Researcher: A glutamate stands out among the valines on one helix of this target, a regulator from Aeromonas. The target sequence is: MSANNITIKIATIATPFETYCSEHRVAKGTARKMLHDGRLTAMPRNKANDNIMINMVAETVKAVESANLKNVVIVVG

The starting binder is a nanobody, numbered sequentially along its chain: QVQLQESGGGLVQAGGSLRLSCAASGNISSNSSMGWYRQAPGKEREFVAAISSRGILAYADSVKGRFTISRDNAKNTVYLQMNSLKPEDTAVYYCASDYGEYWGQGTQVTVSS

Co-folded model of the target and the binder:
């Protein structure tokens, strides 16, 4: 890789569904449709419990790829 | 079904290097992201690094600059080059696909002081 032109720092790999919706200003119903049709990625669940965690690395990667950005590195933590 | 097989772990002195490999087989998509997590005794499993199918890289802040993730799509294999190893890097390292949907058995990395 050439010199790093862009670093995107994110705080955590996972964010609770309701926190994601609040912080990104997405209606919960819309976000549920996006989960169902694959436009939004959740973390795999260890149990069939009901707490949905949004995969922030996956969402950030998708945003980078859709913008066709090059020389981007994501840093977590 | 996806099977992940890690290799390359072992015992190394602080400041040393190791290269981990993870071979994926089964119904893995060429669009799958691949990554590494680690777990030390008594601690939660933590994220180390990931690489998307298009080559976008992600690293935990604690390993950036010391660890490098790469992949060989023709072999369905992902690598983790670990340099400047520290005792706190001691853990079982797990290969994962699709951000933890599938896991390998893990490979032990032990860094002695």
């Amino acid at each position: 890789m050439s010199a790093n032109n862009i670093t995107i720092k994110i705080a955590t790999i996972a964010t609770p569904f309701e926190t994601y919706c609040s912080e990104h200003r997405v209606a919960k119903g819309t976000a549920r449709k996006m989960l169902h049709d694959g436009r939004l990625t959740a973390m795999p669940r260890n149990k069939a419990n009901d707490n949905i965690m949004i995969n922030m690395v996956a969402e950030t990667v998708k945003a980078v790829e859709s913008a066709n950005l090059k020389n981007v590195v994501i840093v977590v933590g | 079904q996806v099977q992940l097989q890690e290799s390359g772990g072992g015992l190394v002195q602080a400041g040393g290097s190791l290269r981990l490999s993870c071979a994926a087989s089964g119904n893995i998509s060429s669009n799958s992201s691949m990554g590494w997590y680690r777990q030390a005794p008594g601690k939660e499993r933590e994220f180390v690094a990931a690489i998307s199918s298009r080559g976008i890289l992600a690293y935990a802040d604690s390993v950036k600059g010391r660890f490098t993730i790469s992949r060989d799509n023709a072999k369905n294999t992902v690598y983790l080059q670990m340099n400047s190893l520290k005792p706190e890097d001691t853990a079982v390292y797990y290969c994962a696909s699709d951000y933890g949907e599938y896991w390998g058995q893990g490979t032990q990395v032990t860094v002695s002081s």

How does it sit?

Modeller: Its CDR2 pairs backbone to backbone with the target strand at Ile74 and Val76, and reaches the helix carrying that glutamate, Glu65. CDR3 lies near target Asn55 and Val57. All structures and outcomes here are computed, not measured. Each design is compared with the template, the best so far.

Researcher: Could Ser52Arg with Arg54Tyr, both in the binder's CDR2, boost binding?

Modeller: No, they likely reduce it sharply. In the template, Ser52 hydrogen-bonds to target Glu65 and Arg54 rests against it. The new design has no reliable placement. Arginine might seem a natural partner for glutamate, but position 52 may lack room for it, and either change could be responsible.

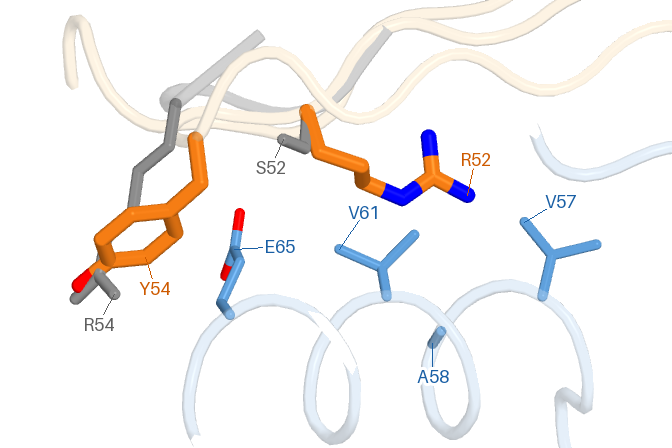
Ser52Arg and Arg54Tyr overlaid on the template's pose near target Val61 and Glu65, with old side chains gray, new ones orange and target residues blue. In every panel, a dashed line is a polar contact in that particular model; the text counts only contacts that most of the models share.

Researcher: Is Tyr59Phe harmful or helpful?

Modeller: Neither, by prediction. Both rings lie against target Val73, and this CDR2 residue keeps its backbone hydrogen bonds to target Ile74 and Val76. The hydroxyl seems dispensable. The template stays.

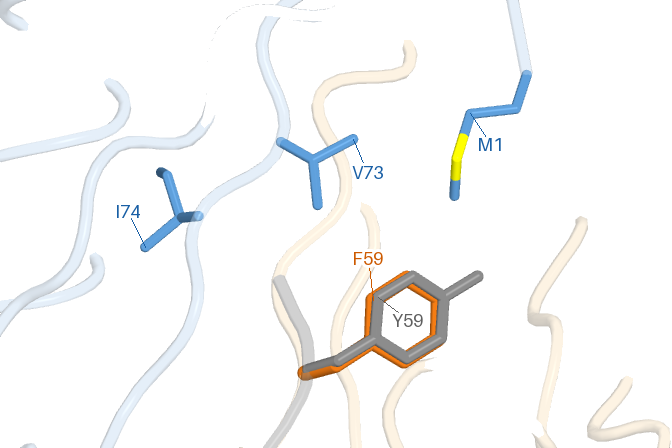
Tyr59Phe beside target Val73 and Ile74.

Researcher: Is binding worse or better with Tyr59Phe plus Tyr99Phe?

Modeller: Neither; it is predicted to be unchanged. In CDR3, Phe99 covers target Asn55, Val57 and Ala58 just as tyrosine does, and position 59 keeps its contacts. The rings appear sufficient, but neither change is adopted.

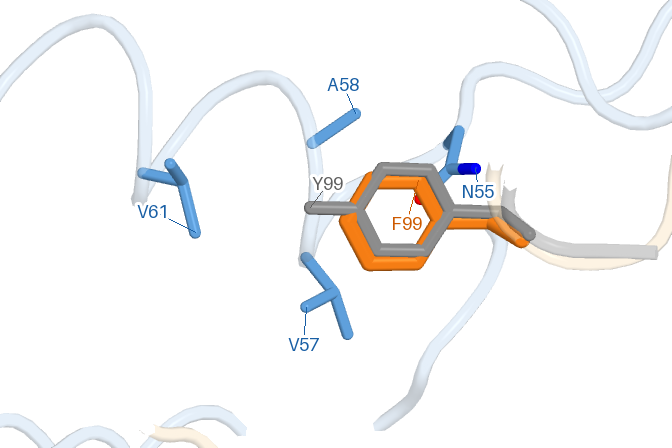
Tyr99Phe beside target Asn55, Val57 and Ala58.

Researcher: Is the design with Arg54Lys and Glu101Gly a stronger or weaker binder than the template?

Modeller: About on par in the model, so the template stays. Lysine preserves a long, positive side chain against target Glu65. Position 101 in CDR3 only grazes target Pro44, with or without a side chain.

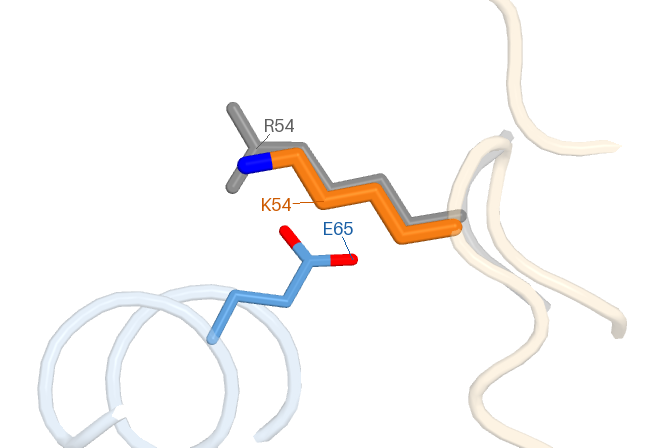
Arg54Lys beside target Glu65.

Researcher: Hypothetically, would Arg54Tyr, Ile56Trp, Tyr59Trp and Glu101Tyr together make binding worse or better?

Modeller: Far worse, the prediction says. The binder's Ile56 normally nestles against target Val61, Val64 and Glu65, but with these bulky rings no dependable complex emerges. Crowding along the helix is plausible, though no single change can be blamed.

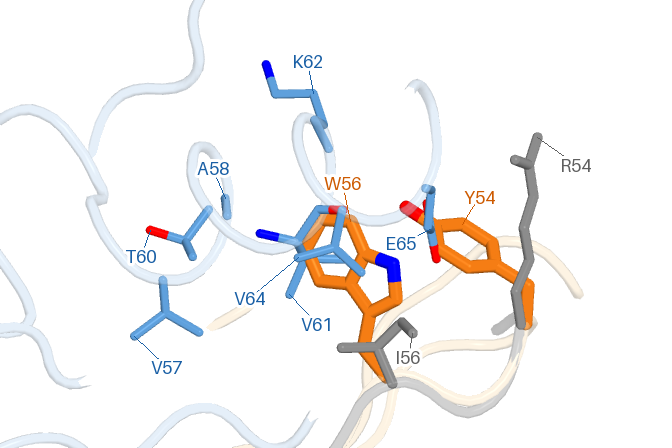
Ile56Trp and Arg54Tyr overlaid on the template's pose near target Val61, Val64 and Glu65.

Researcher: Does the Gly100Trp design bind more tightly than the template?

Modeller: Yes, it is predicted to. The CDR3 glycine merely brushes target Pro44, whereas tryptophan spreads over Met43, Pro44, Asn55 and Val57. The binder's Tyr99 gives up its contact with Asn55, but burying this largely nonpolar patch under a broad ring probably more than compensates. This becomes the template.

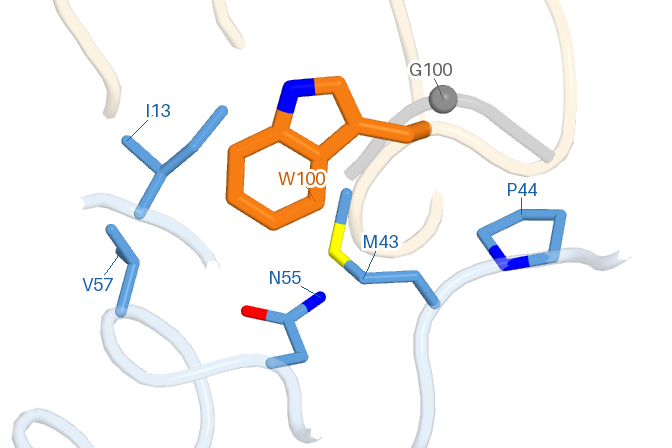
Gly100Trp among target Met43, Pro44, Asn55 and Val57.

Researcher: Could Arg54Ser, Ile56Val, Tyr59Leu and Tyr99Arg boost binding?

Modeller: No, they likely reduce it. Ser54 gains a hydrogen bond to target Glu65, and Val56 trades its contact with Glu65 for Ile74. Leu59 keeps the backbone pairing but loses target Val73, while Arg99 leaves target Ala58 for Thr41. Losing the two aromatic rings may outweigh the new bond.

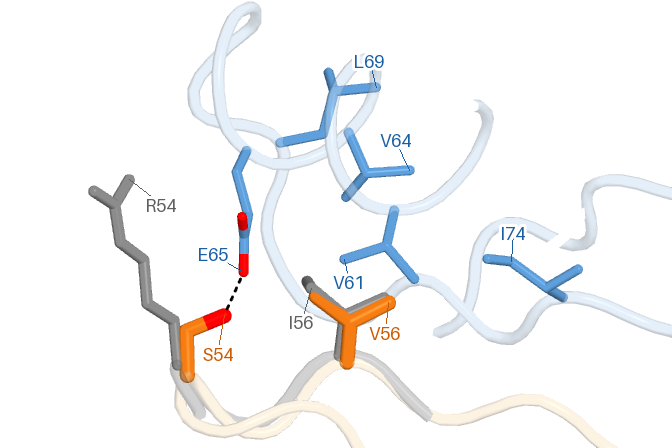
Ile56Val and Arg54Ser near target Val61, Val64, Glu65 and Ile74.

Researcher: Is the combination of Ser52Met, Ala58Leu, Tyr99Lys and Glu101Arg harmful or helpful?

Modeller: Very harmful, going by the prediction. The binder's small Ser52 and Ala58, which meet target Glu65 and Ile74 respectively, both grow, and CDR3 gains positive charge. The resulting pose is too uncertain to show which matters.

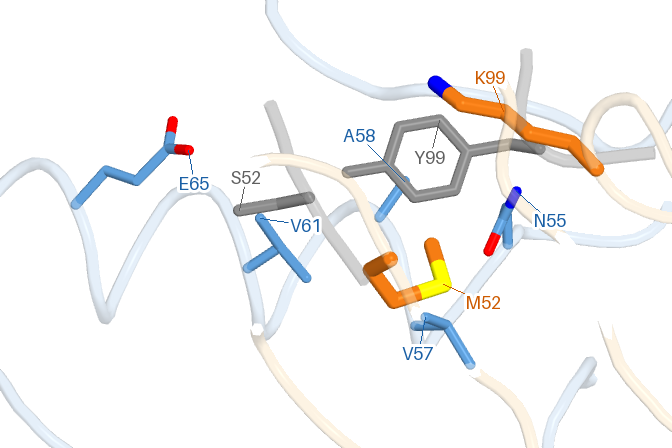
Tyr99Lys and Ser52Met near target Asn55, Val57, Ala58, Val61 and Glu65.

Researcher: Is binding worse or better with Ala58Val and Glu101Asp?

Modeller: Better, as modelled. The binder's Val58 keeps alanine's contact with target Ile74 and adds target Val57, and its Ile56 now reaches Ile74 too. Asp101 remains at the fringe of target Pro44. I infer that a small branched side chain fills space between helix and strand, although the changes are not separated. Both enter the template.

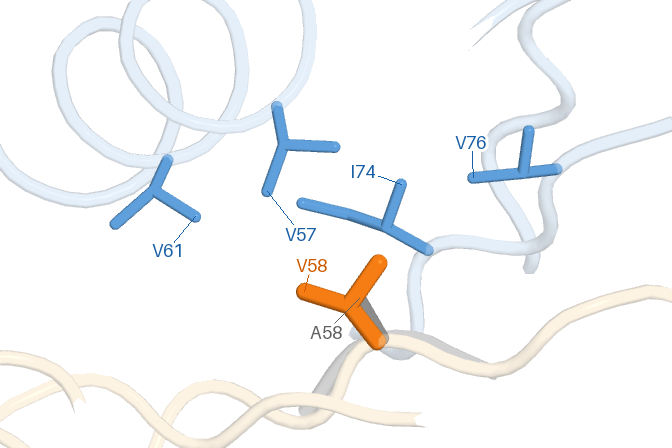
Ala58Val near target Val57 and Ile74.

Researcher: Is the design with Ser52Tyr and Leu57Arg a stronger or weaker binder?

Modeller: Weaker, by prediction. Tyr52 leans on target Val57 and Val61 but gives up the hydrogen bond to Glu65. The binder's position 57 bonds to target Ile74 through its backbone, which arginine preserves. That makes the lost serine bond the likelier cause.

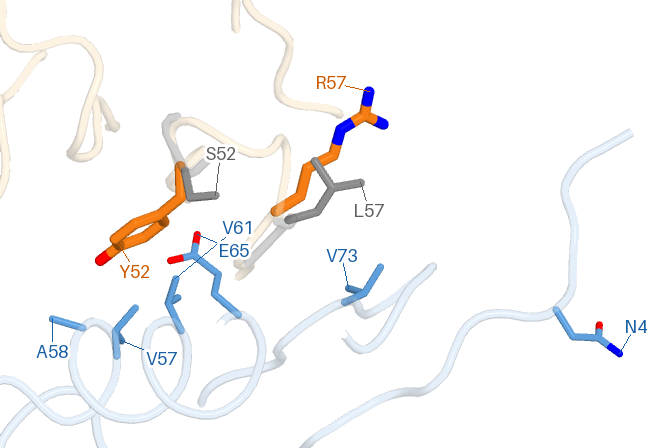
Leu57Arg and Ser52Tyr near target Val57, Val61, Glu65 and Val73.

Researcher: Hypothetically, would Ser52His alone make binding worse or better?

Modeller: Much worse in the model. Histidine also settles against target Val57 and Val61 without bonding to Glu65, and the binder's Trp100 loses target Pro44. This isolates position 52, where a small hydroxyl seems to fit best. The contacts do not fully explain why histidine fares worse than the tyrosine design.

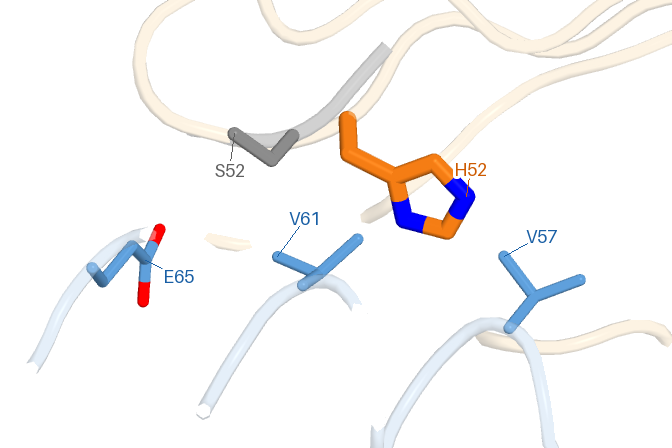
Ser52His near target Val57, Val61 and Glu65.

Researcher: Does the Trp100Phe design bind more tightly than the template?

Modeller: No, it is expected to bind about as tightly. Phenylalanine holds target Met43 and Pro44 but lets go of Val57, and the binder's Ile56 loses target Ile74. A smaller ring apparently covers enough of the patch. The template keeps tryptophan.

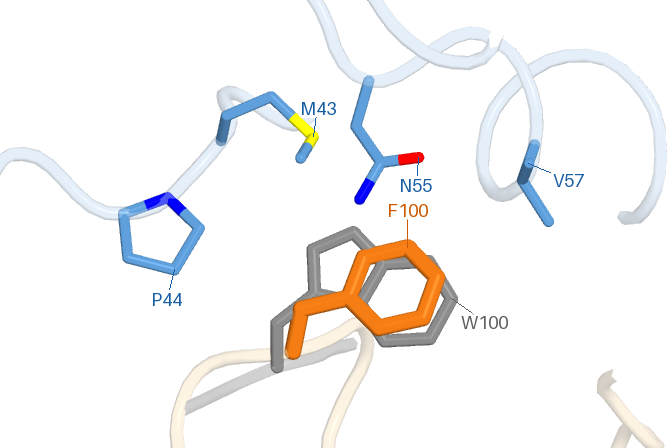
Trp100Phe near target Met43, Pro44 and Val57.

Researcher: Could Tyr59Trp by itself boost binding?

Modeller: No, it likely reduces binding. The backbone bonds to target Ile74 and Val76 survive, but the side chain no longer rests on Val73. Tyrosine and phenylalanine both make that contact, while leucine and tryptophan miss it, suggesting that a six-membered ring has the suitable shape.

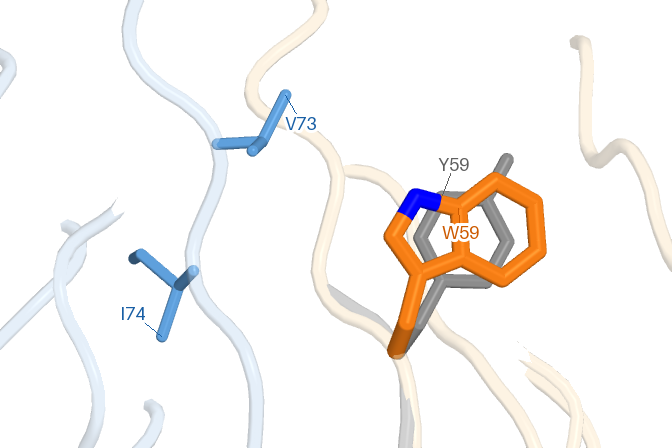
Tyr59Trp beside target Val73 and Ile74.

Researcher: Is the set Leu57Trp, Tyr99Arg, Trp100Met and Asp101Val harmful or helpful?

Modeller: Predicted to be very harmful. Trp57 keeps the backbone bond to target Ile74, but Arg99 finds no lasting partner and Met100 only skims target Pro44. The interface shifts: binder Val101 forms a backbone bond with target Arg45, binder Tyr37 moves from target Ile13 to Met43, and binder Tyr59 loses target Val73. The new contacts probably cannot replace those of the CDR3 rings.

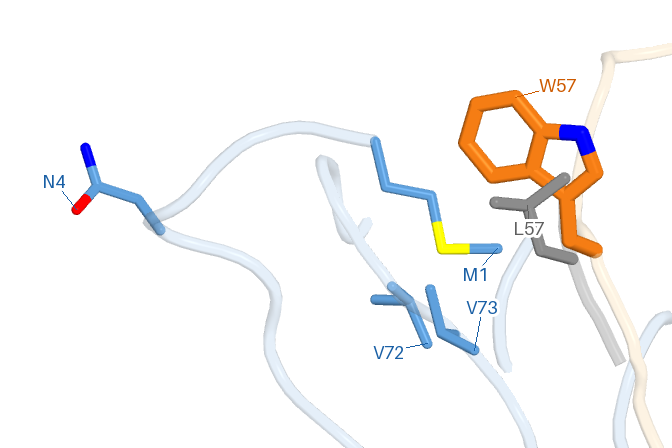
Leu57Trp near target Met1, Asn4, Val72 and Val73.

Researcher: Is binding worse or better with Ser52Tyr, Arg54Thr, Tyr99Leu and Asp101Asn?

Modeller: Worse, as computed. Tyr52 again exchanges the bond to target Glu65 for contact with Val57 and Val61. Thr54 forms its own hydrogen bond to Glu65, without rescuing the design. Leu99 has only a loose hold near target Ala58, and Asn101 stays peripheral. Positions 52 and 99 are the natural suspects.

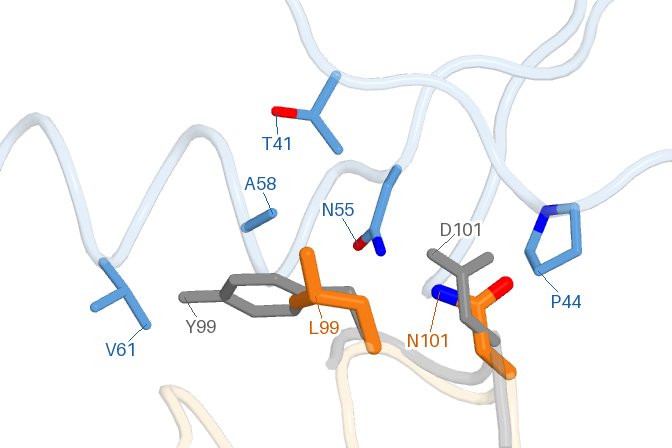
Tyr99Leu and Asp101Asn near target Thr41, Pro44, Asn55 and Ala58.

Researcher: Is the design with Ser32Gly, Gly55Arg, Ile56Thr and Val58Thr a stronger or weaker binder?

Modeller: Stronger, by prediction, and all four changes enter the template. Thr56 retains target Val61, gives up Val64 and Ile74, and now hydrogen-bonds to Glu65. Thr58, shaped much like valine, stays against target Val57 and Ile74. Binder positions 32, in CDR1, and 55 make no persistent contact before or after. Threonine's methyl and hydroxyl could suit a spot between valine and glutamate, but the credit belongs to the group.

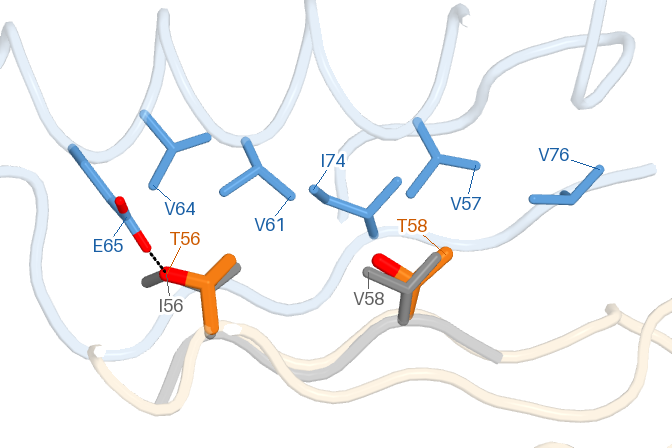
Ile56Thr and Val58Thr near target Val57, Val61, Glu65 and Ile74.

Researcher: Hypothetically, would Thr56Asp make binding worse or better?

Modeller: Far worse, the model indicates. Where threonine touches target Val61 and bonds to Glu65, aspartate leaves the binder without a trustworthy placement. It would put a negative charge beside the glutamate and against a nonpolar surface, so repulsion and the cost of shedding water are likely reasons.

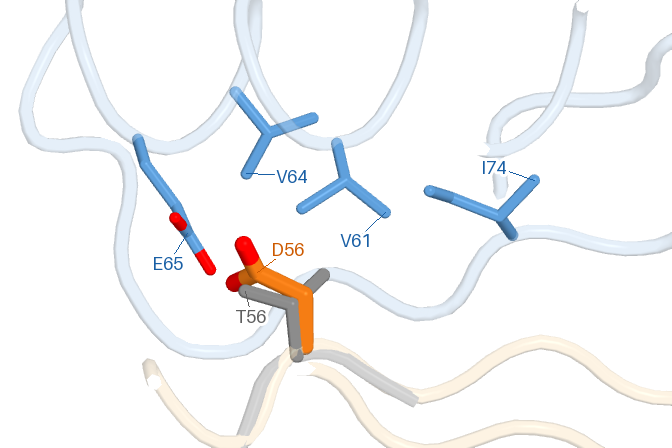
Thr56Asp overlaid on the template's pose near target Val61, Val64, Glu65 and Ile74.

Researcher: Which design comes out best overall?

Modeller: The one carrying Ser32Gly, Gly55Arg, Ile56Thr, Ala58Thr, Gly100Trp and Glu101Asp. It is predicted to bind far better than the start, with a confidently modelled interface. Its sequence is: QVQLQESGGGLVQAGGSLRLSCAASGNISSNGSMGWYRQAPGKEREFVAAISSRRTLTYADSVKGRFTISRDNAKNTVYLQMNSLKPEDTAVYYCASDYWDYWGQGTQVTVSS

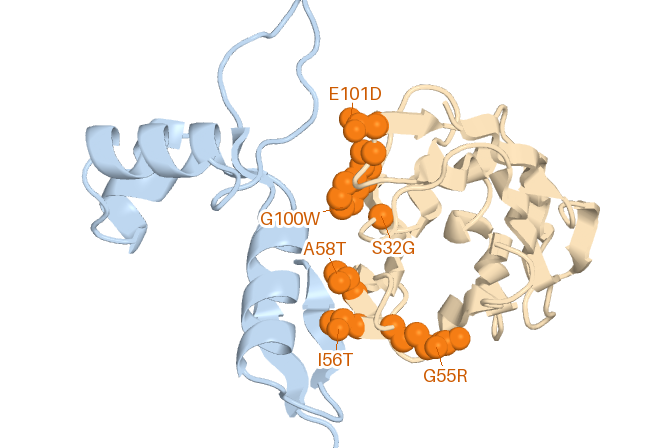
The final complex, with the target pale blue, the binder pale orange and side chains that differ from the start as orange spheres.

Researcher: What does this target want from a binder?

Modeller: The predictions favor backbone pairing from binder positions 57, 59 and 61 to target Ile74 and Val76, with tyrosine or phenylalanine at 59 over Val73. The framework supports this: Tyr37 and Phe47 meet target Ile13, and Lys64 lies along target Val73 and Val75.

Toward target Glu65, they favor serine at binder position 52 and an uncharged, branched residue at 56, threonine in the best design. Position 54 accepts arginine or lysine, though Arg54 ends up near the like-charged target Lys70. Valine or threonine at 58 sits against target Val57 and Ile74. In CDR3, they favor a ring at 99 and tryptophan or phenylalanine at 100 over the patch around target Pro44, while 101 seems to matter little.

The clearest changes to avoid are histidine at 52, aspartate at 56 and tryptophan at 59. Other large residues at 52 and nonaromatic ones at 99 also accompany predicted losses, though only in combination with other changes.